# Side-chain chemistry of a minibinder against bacterial aldoketomutase

The site on bacterial aldoketomutase poses a problem of mixed chemistry. Its helical and strand surfaces place hydrocarbon side chains among acids, bases and amides, so a binder must cover nonpolar patches without stranding the polar groups beside them. Every structure and outcome described here came from modelling, and the effects, though plausible, have not been tested experimentally.

Target sequence: MSMKAKRLLHTRLRISNLEESIKFFTQVLGMNVVRQTKSPRGSVLTFLRIAGSEEEIELCYYPESGKVDVPPDLIHLAFEVDNLEQFGIHSSKLGYPFSDGPTITSSGTKFAFIDGPDGYEIELIERKENDSI

Starting 73-residue minibinder: GKPLEELTEEEFKMRLAELNIKANEKGIDVEEMSKKIVFKLTGDENANIYQMDPEQARAAYAEKKAYVEKQQQ

Structure prediction before any mutation:
Amino acid sequence: MSMKAKRLLHTRLRISNLEESIKFFTQVLGMNVVRQTKSPRGSVLTFLRIAGSEEEIELCYYPESGKVDVPPDLIHLAFEVDNLEQFGIHSSKLGYPFSDGPTITSSGTKFAFIDGPDGYEIELIERKENDSI
Amino acid sequence: GKPLEELTEEEFKMRLAELNIKANEKGIDVEEMSKKIVFKLTGDENANIYQMDPEQARAAYAEKKAYVEKQQQ
Repeated sequence: MSMKAKRLLHTRLRISNLEESIKFFTQVLGMNVVRQTKSPRGSVLTFLRIAGSEEEIELCYYPESGKVDVPPDLIHLAFEVDNLEQFGIHSSKLGYPFSDGPTITSSGTKFAFIDGPDGYEIELIERKENDSI
Repeated sequence: GKPLEELTEEEFKMRLAELNIKANEKGIDVEEMSKKIVFKLTGDENANIYQMDPEQARAAYAEKKAYVEKQQQ
């Protein structure tokens, strides 16, 4: 028996607007809604994942807890993309232009950032063909 | 409530959330159900109700609602 955590199951994000956040994660990032539940206190919980990945994002919509405003540099989520330039055109058409980058590292990895709803920062990474991680 | 075609995007997303919550309470696998319904309507195995145009999304909603209501408690 290992005394390590086995896997990261989900990350919960409090959100201010359910429609806006679902639109962002499904249309910009291409995620699928796996399930929606209602907590005992009345929060609407939306679980999303990318096909082929087990990790989920849990959106927690509970307007009684107030507006959400994530400070810069607090947290970000990183997603792999096949082609960063094409992704940037796609996300820009949907109202989410790169907030930083694109940047090319010395190893050839490309990355950029977009600002999601409520200030949740999203990193987009195009790995070089031989990147193993 | 209102006919689906009269809903704003926000109202539709909330109505869809309510349906998915009901489906989950009945033990329905929402992801699997949605994939089957959307594929039935579009022929595209990669299509997604949240990425469909409004008319198709309303048709998918109607199919989902009929499926969820047929499931017995």

Each round made one or more swaps in the parent, the best design up to that point, and was compared with it. Swaps always refer to binder residues.

## Helix 1 and its surroundings

Round 1 made E9S, and predicted affinity was essentially unchanged. In helix 1 of the binder, E9 had rested against target E19, bringing like charges together. Serine removed that repulsion and hydrogen-bonded to the same glutamate, but the tidier chemistry brought no clear benefit, and the parent was retained.

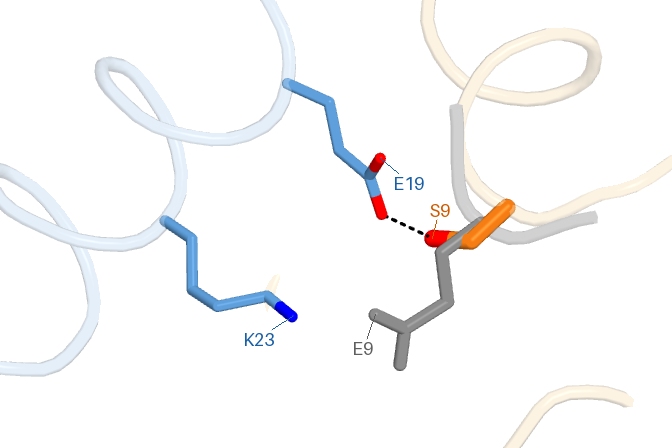
E9S near target E19 and K23, with the old side chain in gray, the new one in orange and target residues in blue. Each close-up shows one of several predicted models, with close polar atoms joined by dashes; the discussion ignores those that don't recur across predictions.

Round 2 combined E10D and M14Y in helix 1 with E31D in helix 2. Predicted affinity decreased sharply. Binder E10 had touched target E19, M14 had lain against target L18 and Y61, and E31 had made a salt bridge to target R49 and a backbone hydrogen bond with target V34. The variant could not be placed reliably. Shorter acids may have fallen short of their partners, or tyrosine may have been too bulky.

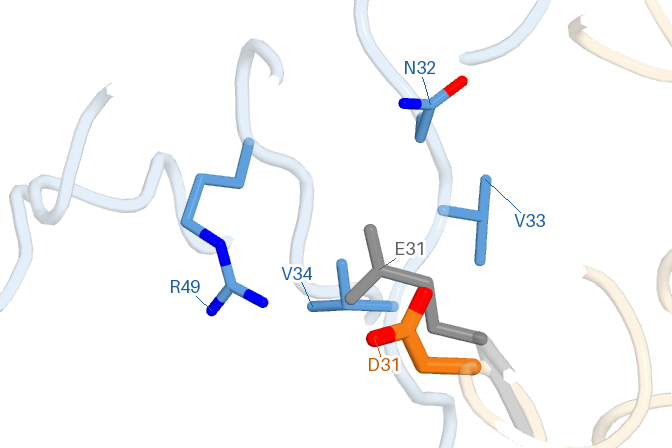
E31D with target N32, V33, V34 and R49.

In round 3, A17H alone underperformed the parent in silico by a wide margin. This helix 1 alanine had only grazed target L18, Q36 and V44, and histidine left no dependable binding mode. Those light contacts probably reflected a tight space, with little room for a polar ring.

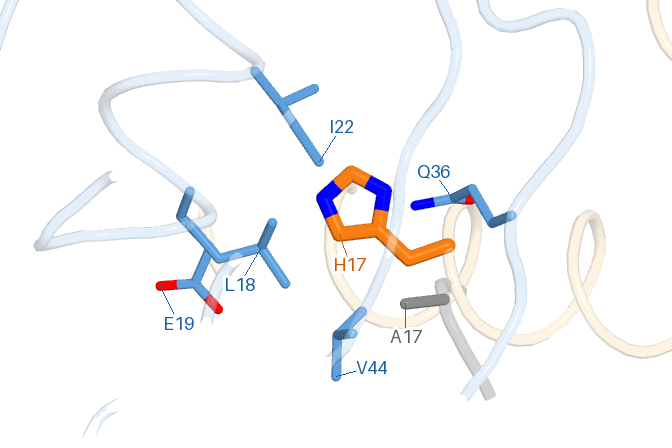
A17H among target L18, E19, I22, Q36 and V44.

## The binder loop and the helical contacts

Round 4 introduced D53P, with no appreciable change in predicted affinity. Neither aspartate nor proline made a lasting target contact from this loop position, consistent with its indifference to a lost charge and a stiffer backbone. The swap was not kept.

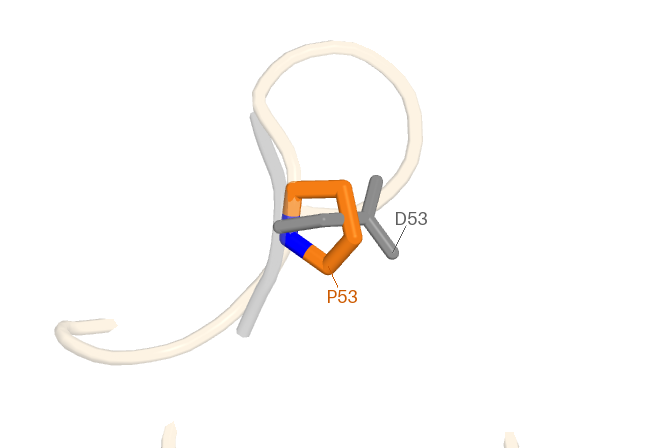
D53P, with no target residue close enough to be drawn.

N20S, I21L and Y50F followed in round 5 and produced a large decrease in predicted affinity. In helix 1, N20 had hydrogen-bonded to target Q36, while I21 had covered target Q36, T37, K38 and V44. In the loop, Y50 had sat against target I22, T26 and V33, with a backbone hydrogen bond to target Q27. No convincing complex remained. Although each swap looked conservative, together they shortened a polar group, moved a branch point and removed a hydroxyl, any of which might have mattered.

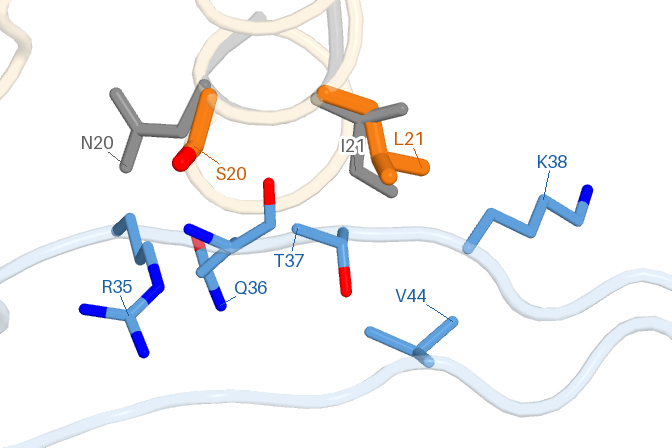
I21L and N20S, laid onto the parent's pose, with target R35, Q36, T37, K38 and V44.

Round 6 tested K13T, E31F and Y50D, and the variant underperformed in silico. Binder K13, in helix 1, had lain across target E19 and I22. The swaps shortened that side chain, removed the acid paired with target R49 and replaced the loop's aromatic ring with a charge. With the variant's placement uncertain, the loss could not be assigned among them.

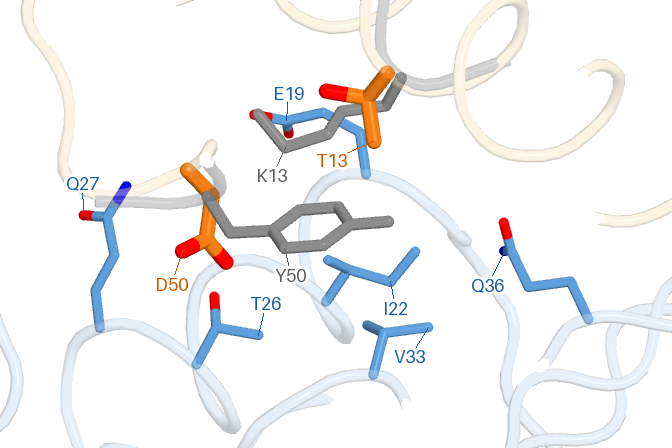
Y50D and K13T, laid onto the parent's pose, with target E19, I22, T26, Q27, V33 and Q36.

## The strand edge and neighboring surfaces

With E31W alone in round 7, predicted affinity decreased steeply. Glutamate had met the target's strand through a backbone hydrogen bond and close contact with V34, while also pairing with target R49. Tryptophan could in principle keep the backbone bond, yet it gave no reliable pose. Loss of the salt bridge, added bulk or both were the likely causes.

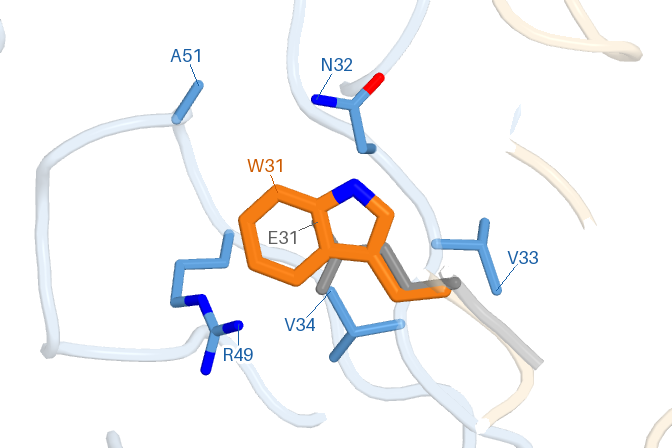
E31W with target N32, V33, V34, R49 and A51.

Round 8 placed K13W, I21A and K26P in helix 1 and decreased predicted affinity. The model could not settle on a complex. Alanine offered less surface to the target strand that I21 had covered, and tryptophan put a large ring near target E19 and I22. Binder K26 had no persistent target contact, but proline could have disturbed the helix itself.

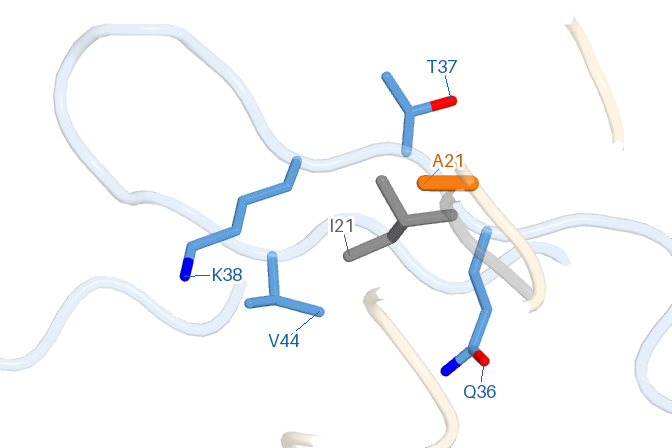
I21A with target Q36, T37, K38 and V44.

The round 9 variant, carrying I21V, N48M and Y50L, underperformed badly in silico. Binder N48, in the loop, had hydrogen-bonded to target N32, a role that methionine suits poorly. Valine and leucine remained nonpolar but were smaller than the residues they replaced. The binding mode was unresolved, so reduced coverage was only one possible explanation.

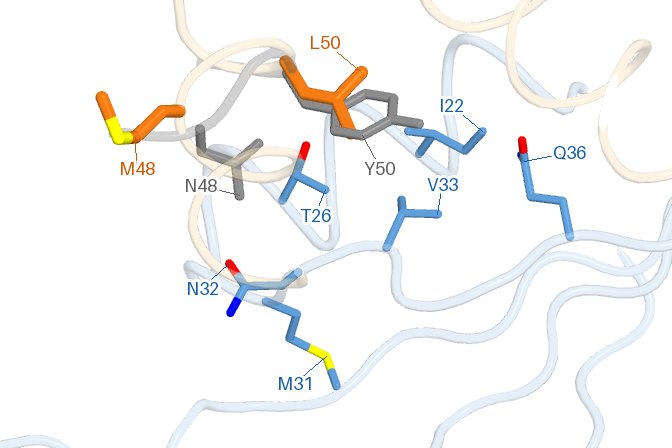
Y50L and N48M with target I22, T26, M31, N32, V33 and Q36.

## Along the target helix

Round 10 made Q51A, and the variant performed on a par with the parent in silico. The loop glutamine had hydrogen-bonded to the backbone of target T26 and leaned on target Q27, whereas alanine only brushed Q27. Those contacts thus appeared dispensable, but the parent kept its glutamine.

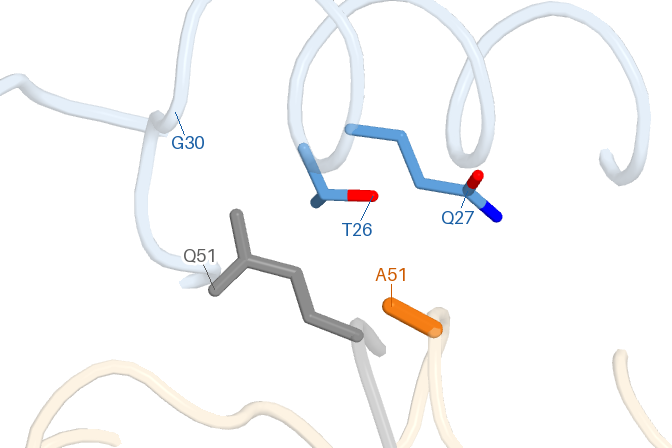
Q51A with target T26, Q27 and G30.

In round 11, K13I brought a large increase in predicted affinity and became the parent. Lysine had contacted target E19 and I22, whereas isoleucine lay against target I22 and K23. Its neighbors adjusted too: binder E9 left target E19 and hydrogen-bonded to target Q27, E10 gained a salt bridge to target K23, and M14 exchanged target Y61 for E19. A compact nonpolar side chain may have fitted the target helix better, with the relief of like charges also contributing.

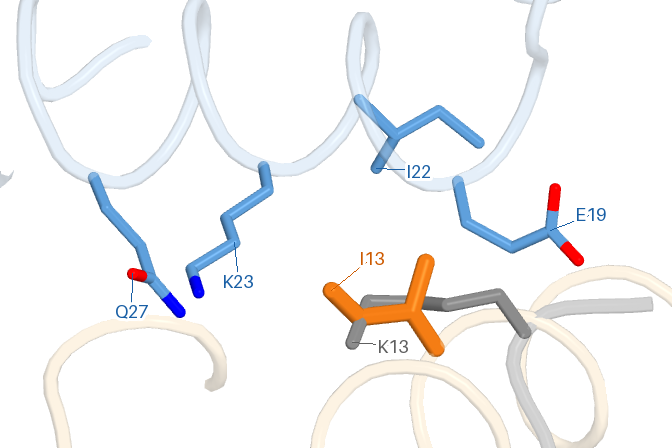
K13I with target E19, I22, K23 and Q27.

Round 12 applied I13M, N24D and N48L to this parent, and predicted affinity decreased greatly. Besides the contacts of I13, the parent had helix 1 residue N24 against target T37, and N48 hydrogen-bonded to the backbone of target T26 and M31. The variant had no trustworthy pose. Leucine could not supply those side-chain bonds, although the flexible methionine or the new charge may also have been responsible.

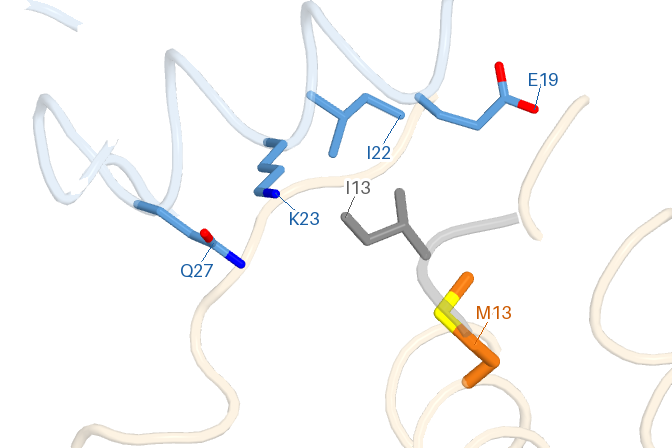
I13M, laid onto the parent's pose, with target E19, I22, K23 and Q27.

## Between the target helix and strands

M14F, I21T and N46Y were combined in round 13, and the design underperformed in silico. Binder M14 had touched target L18 and E19, while phenylalanine reached target L18, K38, V44 and Y61. I21 had rested on target Q36 and T37, and threonine kept T37 while hydrogen-bonding to the backbone of target Q36 and K38. In the loop, tyrosine lost the contact that N46 had made with target A51.

Elsewhere, binder I13 gained target L18, but E9 gave up target Q27 and returned to the like-charged E19, and E10 lost both that glutamate and its salt bridge to target K23. The new contacts apparently did not compensate for these changes.

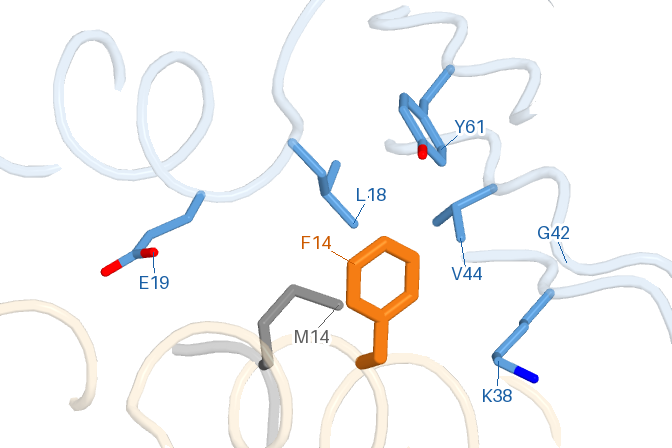
M14F with target L18, E19, K38, G42, V44 and Y61.

Round 14 tried I13F, N24D and N48Q, with a marked decrease in predicted affinity and no credible docking arrangement. Phenylalanine added bulk beside target I22 and K23, and glutamine lengthened the amide that had reached the target backbone. N24D, beside target T37, was shared with round 12, making it a suspect, but it was never tested alone.

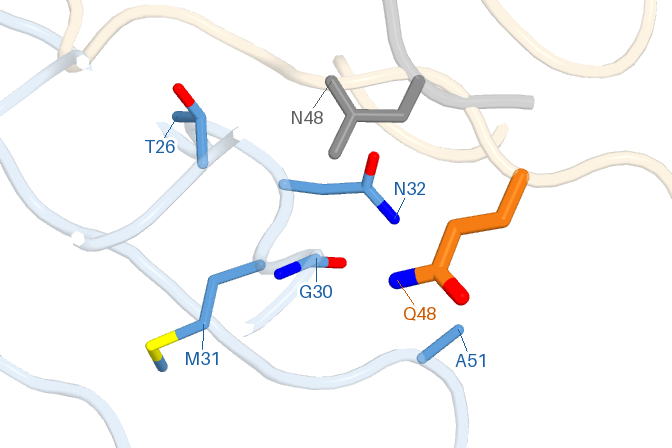
N48Q, laid onto the parent's pose, with target T26, G30, M31, N32 and A51.

## Helix 1 and the periphery

Round 15 combined E9S, E45K and Q71Y. The variant outperformed the parent in silico and replaced it, carrying all three swaps forward. Binder E9 had paired with target K23 and hydrogen-bonded to target Q27, while serine bonded to target E19 instead. I13 shifted from target I22 and K23 toward L18, and E10 lost its salt bridge. Loop positions 45 and 71 had no stable target contact before or after. Since E9S alone had been neutral in the starting design, no single swap could be credited, and the contacts did not fully explain the gain.

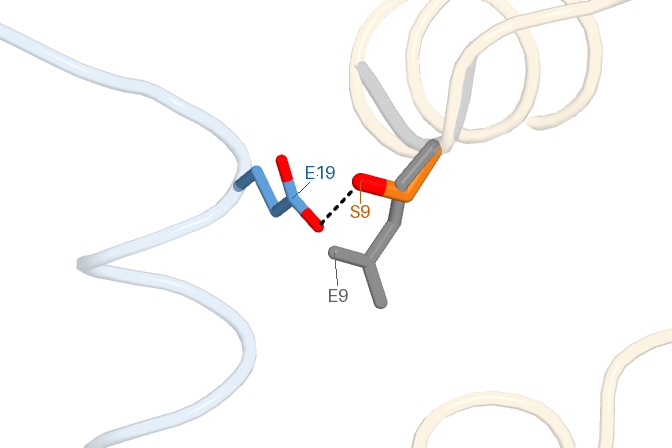
E9S with target E19, the old binder laid onto the new pose.

In round 16, I13R, I21T and N24K decreased predicted affinity severely. In the parent, I13 had lain against target L18 and E19, I21 had covered target Q36, T37 and K38, and N24 had skimmed target R35, Q36 and T37. No secure pose was found. Two nonpolar side chains had become polar or charged, and the new lysine may have been repelled by target R35.

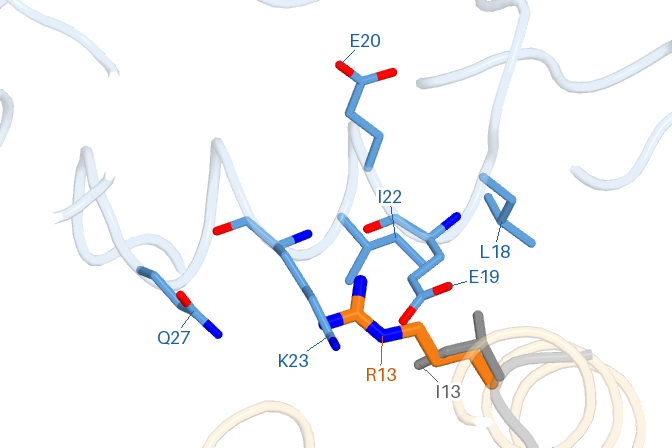
I13R, laid onto the parent's pose, with target L18, E19, E20, I22, K23 and Q27.

## Helix 2 and the loop

Round 17 introduced E31V, N48S and Y50D, and the variant underperformed heavily in silico, with no well-defined complex. Binder N48 had only light contact with target T26. E31, however, had hydrogen-bonded to target N32 in addition to engaging V34 and R49, and Y50 had still covered target I22, T26 and V33. Losing that acid and that ring offered a plausible, though unseparated, explanation.

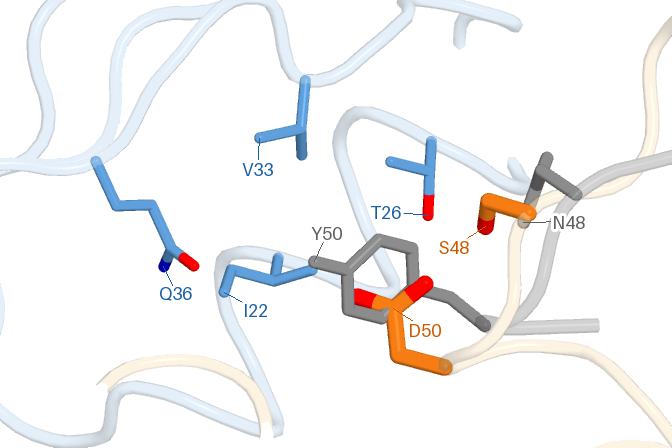
Y50D and N48S, laid onto the parent's pose, with target I22, T26, V33 and Q36.

## The interface as a whole

The best design came from round 15 and differed from the start by E9S, K13I, E45K and Q71Y. It far outperformed the starting design in silico, and its interface was modelled with confidence.

Final sequence: GKPLEELTSEEFIMRLAELNIKANEKGIDVEEMSKKIVFKLTGDKNANIYQMDPEQARAAYAEKKAYVEKYQQ

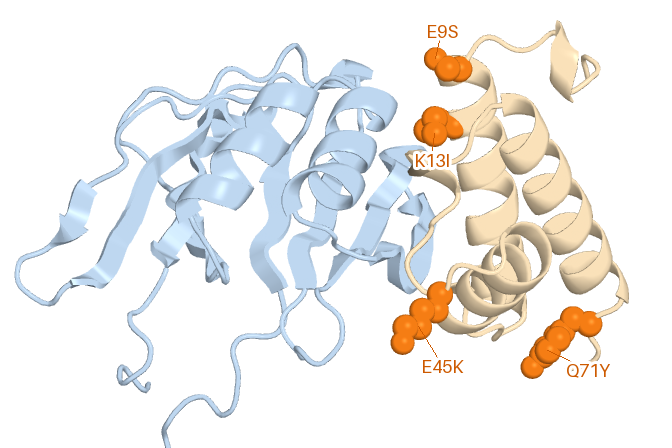
The final complex, with the target in pale blue, the binder in pale orange and side chains that differ from the start as orange spheres.

The predictions favored isoleucine over lysine at binder position 13, against the target helix and finally beside L18 and E19. They also favored a small residue at 17 and glutamate at 31, where it could pair with target R49 while its backbone bonded to V34. Single swaps supported each of these preferences.

Evidence from combined swaps was less specific, but favored keeping the binder's N20 amide at target Q36, I21 along target Q36 to K38, and the Y50 ring over target I22, T26 and V33. Binder S9 and the backbone of E10 supplied hydrogen bonds to target E19, while positions 51 and 53 tolerated the swaps tried. The predictions argued against a bulky ring at 17 or 31 and, more tentatively, against shrinking 21, replacing the tyrosine at 50 or adding charge at 24.